The target is the copper chaperone PCu(A)C from Thermaceae.

Target sequence: MHRIVGWMLALSLSPLGLAHSLKIENAWVRLLPGSTTAAYMTLINPALEEVKIVGVSSPIAARVSLHTTSSTEPMGHGEMTGMKPLDSLTIPPKGRLELKPGGIHLMLEGLKQPLKLGQKVRLVLRFADGDTQALEATVRNQ

Starting binder sequence: MKKEMREKLRKLLKKYFPDYDIKMYESYLDQMPKITVKEFYELNKENAEEELKQAGHSDEKIKEFFEKYEELVKEEQ

All structures and binding outcomes described here are computed predictions, not measurements.

## Variant 1

K23L+E51L ranks far below the starting binder, which is the initial reference. In the reference, binder Lys23 on helix 2 rests against target Pro114, and binder Glu51 on helix 3 hydrogen-bonds to target Ser35, including its backbone. The leucines remove both charges and cannot form side-chain hydrogen bonds. No reliable binding mode emerges, and neither mutation can be blamed separately.

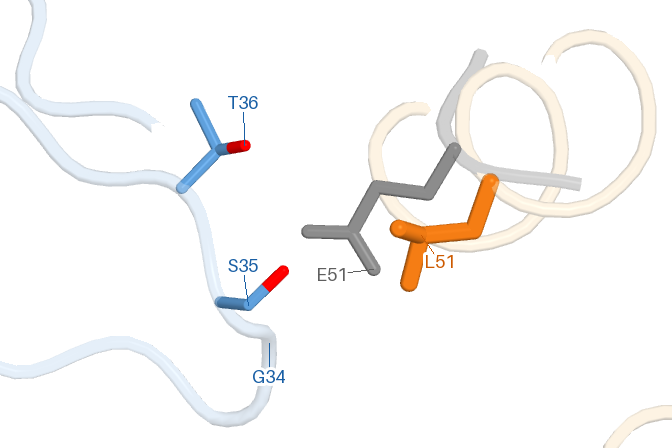
E51L overlaid on the reference pose near target Gly34, Ser35 and Thr36, with the old side chain gray, the new one orange and target residues blue. Throughout, dashed lines are the polar contacts of just the one model drawn; a bond that most other predictions lack is treated as absent in the text.

## Variant 2

Y28R+E51Q is a much poorer predicted binder. Binder Tyr28, on helix 2, lies against target Leu31, Leu32 and Pro33, a nonpolar stretch that probably suits a ring better than a charged arginine. Glutamine at binder position 51 keeps hydrogen-bonding groups but loses the negative charge. The variant cannot be placed confidently.

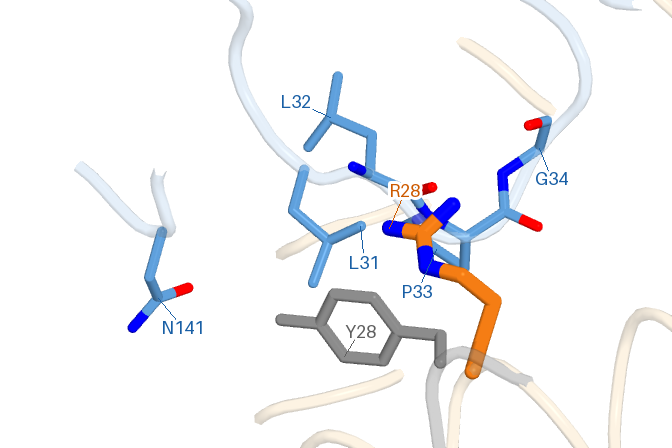
Y28R overlaid on the reference pose near target Leu31, Leu32 and Pro33.

## Variant 3

E51Y scores far below the reference. Replacing the binder's acid beside target Ser35 is enough to leave the binding mode uncertain. The cause may be the missing carboxylate or a poor fit of the bulky ring beside this loop.

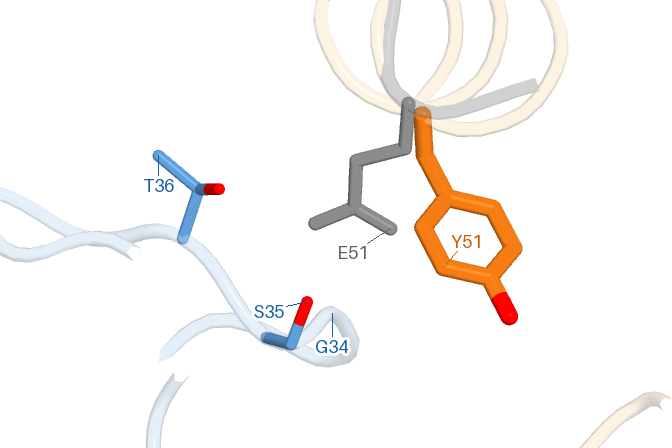
E51Y overlaid on the reference pose near target Gly34, Ser35 and Thr36.

## Variant 4

With K23H, the modelled interaction gets weaker. Histidine only grazes target Pro114, suggesting that lysine's long, flexible chain reaches the proline better. New contacts from binder Asn47 to target Thr36, and from binder Glu51 to target Gly34, do not compensate.

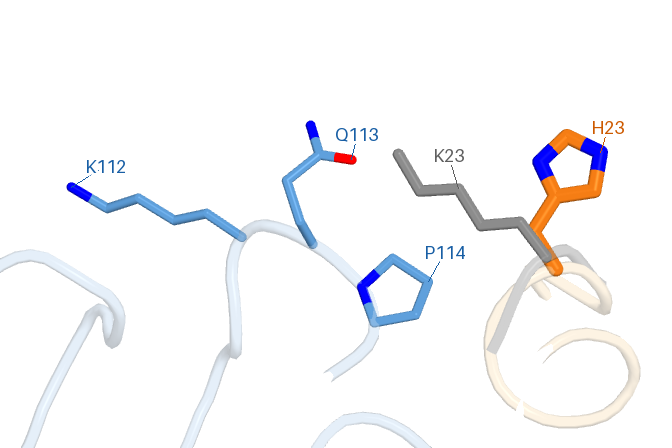
K23H beside target Lys112, Gln113 and Pro114.

## Variant 5

M24F+M32I ranks higher and becomes the reference. On helix 2, binder Phe24 keeps methionine's contacts with target Gly34, Leu111, Gln113 and Pro114 and adds Ser35. In the following loop, binder Ile32 still touches target Asn141 and now reaches Leu31. These stiffer hydrophobic side chains may fit more snugly, though their contributions cannot be separated.

Binder Tyr28 also gains a hydrogen bond to target Asn141. Binder Glu51 loses its bonds to target Ser35, so those bonds are not indispensable.

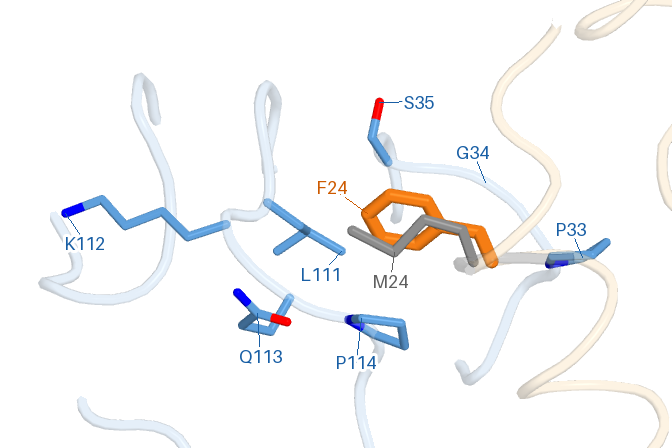
M24F among target Gly34, Ser35, Leu111, Gln113 and Pro114.

## Variant 6

K23Y+Y25I ranks far worse. It puts a ring in place of the binder lysine on target Pro114 and removes binder Tyr25, which only brushes target Pro33 in the reference. No dependable pose results. Another ring at position 23 may fit poorly, but beta-branched isoleucine could also unsettle helix 2.

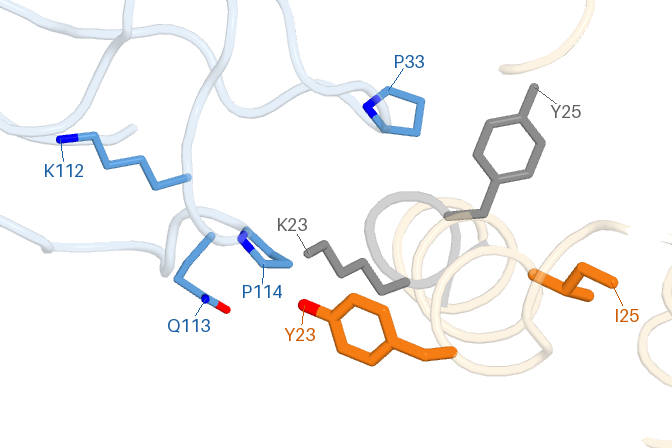
K23Y+Y25I overlaid on the reference pose near target Pro33 and Pro114.

## Variant 7

The modelled interaction gets much weaker with F24L+Y28V+I32K. Binder Phe24 bridges the target loops carrying Gly34 and Pro114, while binder Tyr28 and Ile32 both meet target Leu31 and Asn141. Replacing both rings with smaller groups and adding a charge plausibly dismantles this hydrophobic center, although there is no trustworthy pose to inspect.

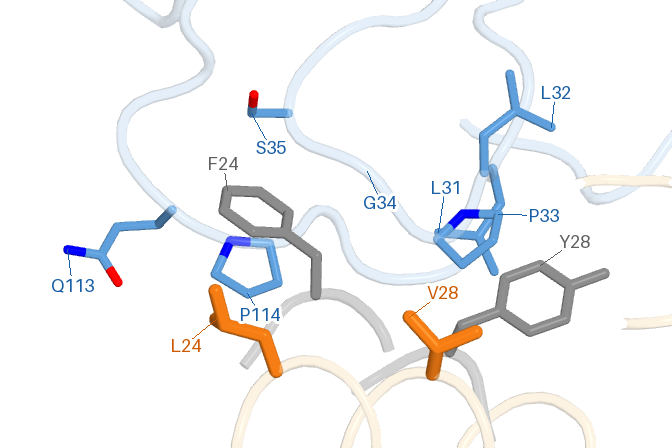
F24L+Y28V overlaid on the reference pose near target Leu31 to Ser35, Gln113 and Pro114.

## Variant 8

K23Y+S27D+I32G scores far below the reference, and its placement is unresolved. Binder Lys23 and Ser27, a helical turn apart, both touch target Pro114, where an aspartate's charge may be unwelcome. Glycine also removes the side chain that meets target Leu31 and Asn141. Any of these mutations could contribute.

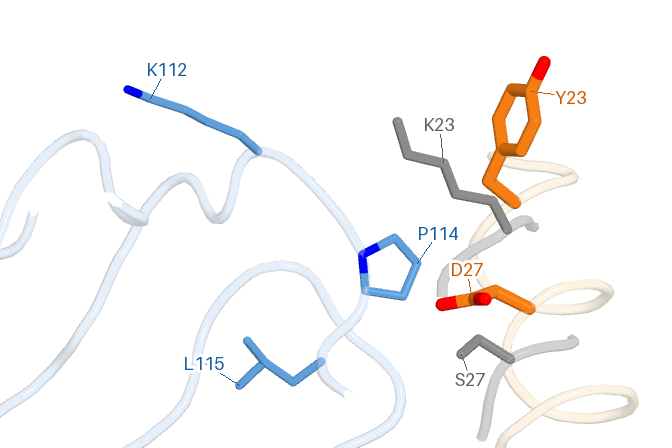
K23Y+S27D overlaid on the reference pose near target Lys112, Pro114 and Leu115.

## Variant 9

Y28M+Q31V is a far poorer predicted binder, with no convincing pose. Binder Gln31, on helix 2, hydrogen-bonds to the backbone of target Leu115 and Leu117, which valine's side chain cannot do. Methionine lacks the ring and hydroxyl of binder Tyr28, so the variant probably loses polar anchors at both positions.

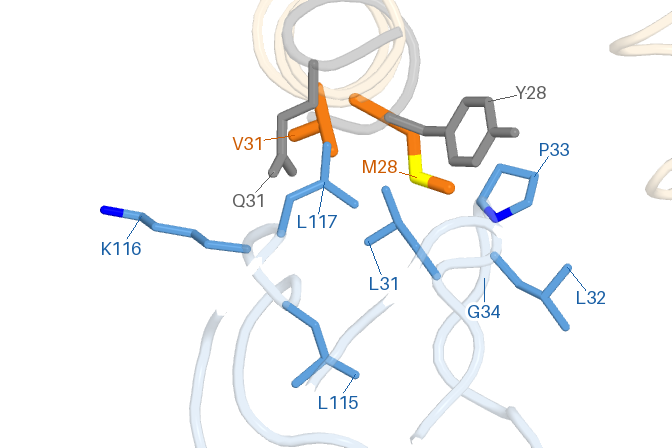
Y28M+Q31V overlaid on the reference pose near target Leu31, Pro33, Leu115 and Leu117.

## Variant 10

N44L ranks better and is carried into the reference. Binder Asn44, on helix 3, touches target Pro33, yet its leucine replacement makes no consistent target contact, so direct packing does not explain the gain. Leucine may stabilize the helix or shift how the binder sits.

Elsewhere, binder Tyr20 now touches target Ser35 and hydrogen-bonds to the backbone of target Leu111, and binder Tyr25 forms a backbone-to-backbone hydrogen bond with target Pro33. Binder Leu43 loses contact with target Leu32.

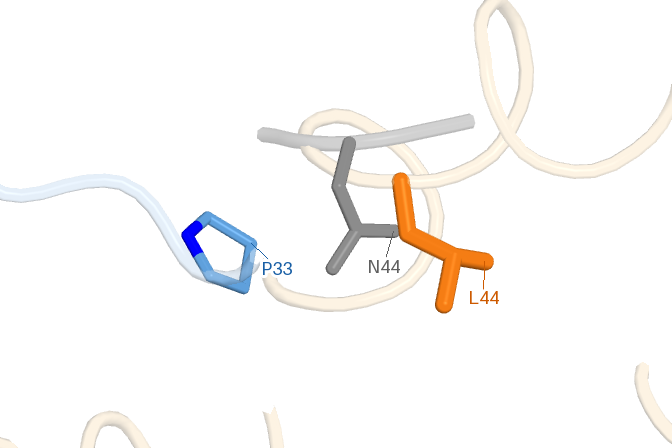
N44L near target Pro33.

## Variant 11

F40W ranks lower. Both rings contact target Pro33 from helix 3, but the recently gained contacts of binder Tyr20 and Tyr25 disappear. Instead, binder Asn47 meets target Leu32, and binder Glu51 bonds to the backbone of target Ser35 and Thr36. The larger indole seems to nudge the binder into a less favorable position.

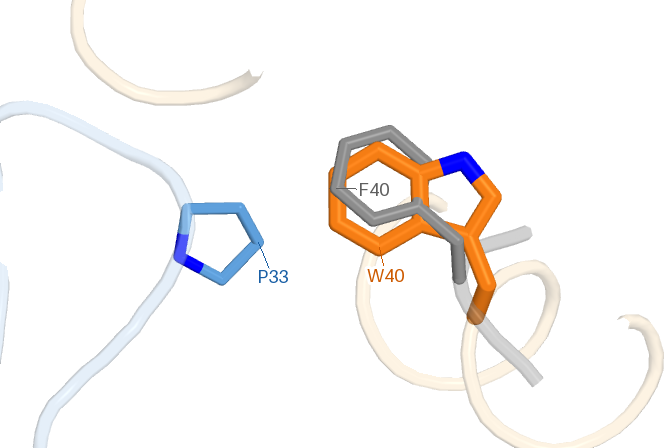
F40W against target Pro33.

## Variant 12

D21K+E51D+H57K is a better predicted binder and becomes the reference. Where binder Glu51 had no persistent contact, Asp51 hydrogen-bonds to target Ser35, including its backbone. The shorter acid may hold its charge more steadily beside this loop. Binder Lys21 on helix 2 only skims target Ser35, and binder loop residue Lys57 makes no lasting contact, but no single mutation can be credited.

Binder Glu46 gains a salt bridge to target Arg30, while binder Tyr25 and Leu43 pick up target Gly34 and Leu32, respectively. The binder's Tyr20 contacts and Tyr25 backbone bond are lost.

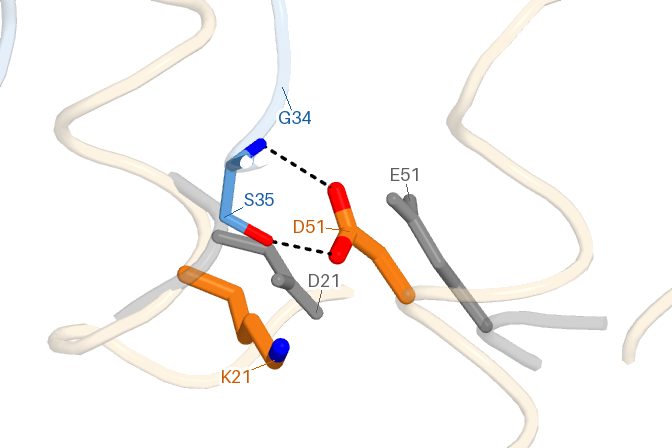
D21K+E51D near target Gly34 and Ser35.

## Variant 13

F24I+F40L ranks much lower. Binder Ile24 retains target Gly34, Ser35 and Pro114 but no longer reaches Leu111 or Gln113, suggesting it is too small to fill the space between the loops. Binder Leu40 still touches target Pro33, though it may share the blame. The binder also loses its hydrogen bond to target Asn141 and its salt bridge to target Arg30.

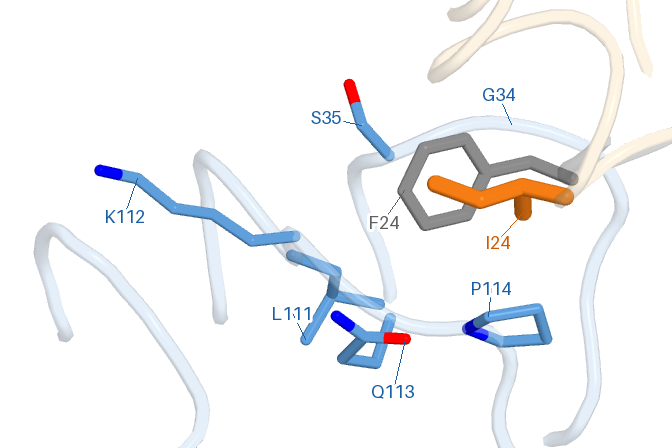
F24I among target Gly34, Ser35, Leu111, Gln113 and Pro114.

## Variant 14

Q31N+L44D makes the modelled interaction far weaker. Binder Asn31 keeps the hydrogen bond to the backbone of target Leu117 but loses the one to Leu115, probably because it is a methylene shorter. Binder Asp44 puts a charge against nonpolar target Pro33. Either could be costly, and the bonds to target Asn141 and Arg30 again disappear.

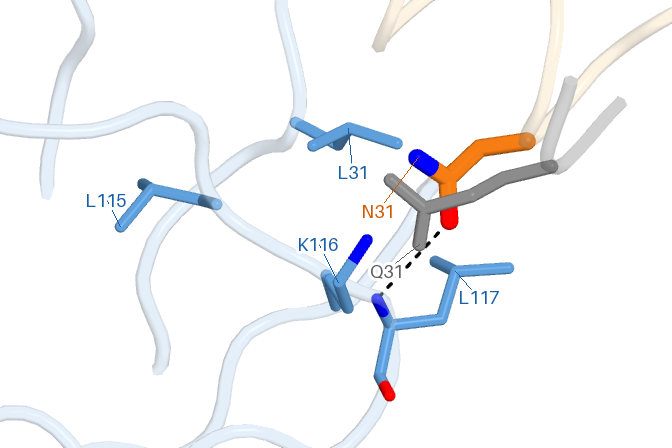
Q31N beside target Leu31, Leu115, Lys116 and Leu117.

## Variant 15

I32P scores below the reference. Binder Pro32 hydrogen-bonds through its backbone to target Asn141 but gives up isoleucine's packing against that residue and target Leu31. Binder Tyr28 loses its own bond to target Asn141. Isoleucine's projecting side chain appears to cover this patch better than proline's compact ring.

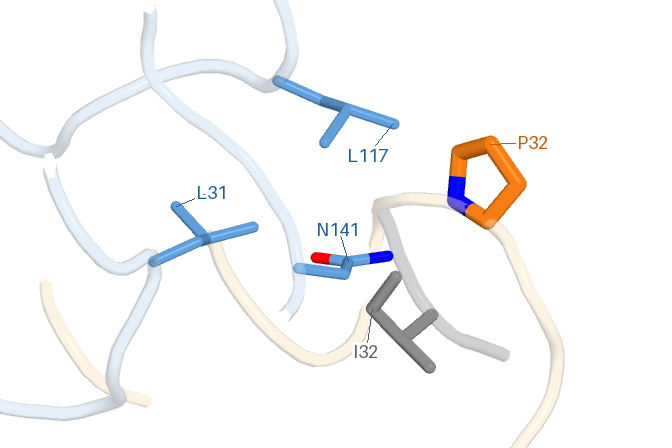
I32P near target Leu31, Leu117 and Asn141.

## Variant 16

With F24W, the design ranks worse. Tryptophan touches the same target residues as phenylalanine, and binder Gln31 gains target Leu31. However, binder Tyr25, Leu43 and Glu46 lose their respective contacts with target Gly34, Leu32 and Arg30. The extra bulk may prop other parts of the interface apart.

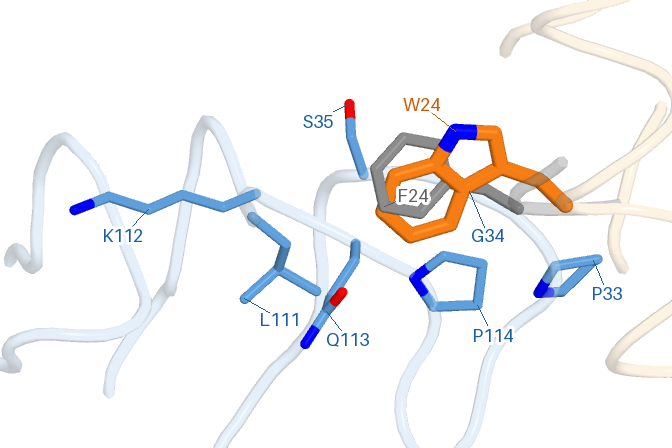
F24W among target Gly34, Ser35, Leu111, Gln113 and Pro114.

## Variant 17

Y28L+I32W+L43I ranks far lower and yields no credible pose. Leucine cannot reproduce the hydrogen bond from binder Tyr28 to target Asn141, tryptophan may crowd target Leu31, and isoleucine reshapes the helix 3 surface facing target Leu32 and Pro33. Their separate effects are unknown, but staying hydrophobic is evidently not enough.

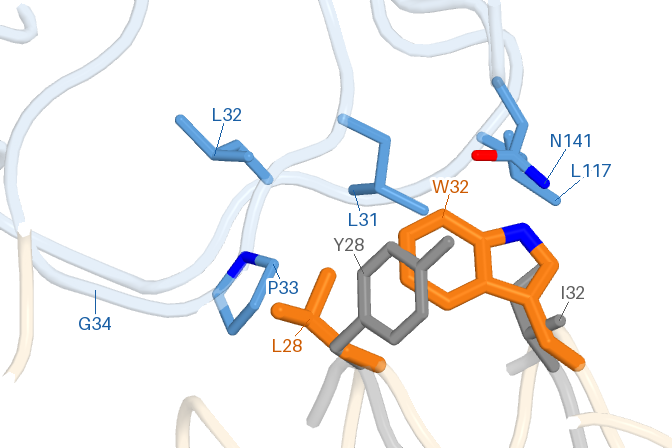
Y28L+I32W overlaid on the reference pose near target Leu31, Leu32, Pro33 and Asn141.

## The resulting design

Variant 12 is the best overall. It carries D21K+M24F+M32I+N44L+E51D+H57K, ranks far above the starting binder and has a confidently predicted interface.

Final binder sequence: MKKEMREKLRKLLKKYFPDYKIKFYESYLDQIPKITVKEFYELLKENAEEDLKQAGKSDEKIKEFFEKYEELVKEEQ

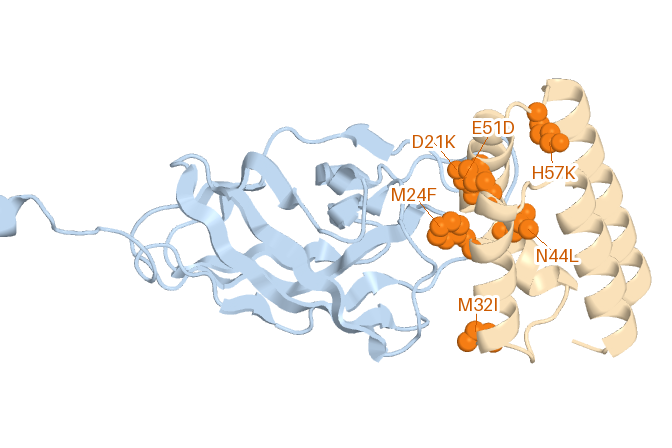
The final complex, with the target pale blue, the binder pale orange and side chains that differ from the start as orange spheres.

## What the target wants

The predictions favor closely fitted nonpolar side chains against the target loops around Pro33 and Pro114. On the binder, these are phenylalanine at 24 to span both loops, tyrosine at 28 and isoleucine at 32 to cover target Leu31 and Asn141, and Phe40 and Leu43 to meet target Pro33. Binder Lys23 and Ser27 flank target Pro114.

Around this center, the favored design has polar groups of suitable reach: binder Gln31 for the backbone of target Leu115 and Leu117, binder Asn47 for the backbone of target Pro33 and Thr36, and binder Glu46 for target Arg30. It also keeps an acid at position 51 near target Ser35 and does better with leucine than asparagine at 44. Positions 46 and 47 are untested, and the evidence for 27, 28, 31 and 43 comes only from combined mutations.

Single mutations argue against tryptophan at binder positions 24 and 40, histidine at 23, proline at 32 and tyrosine at 51. Less directly, the predictions also discourage shrinking the side chains at 24, 28 or 31, or putting charges against the target's nonpolar stretch from Leu31 to Pro33.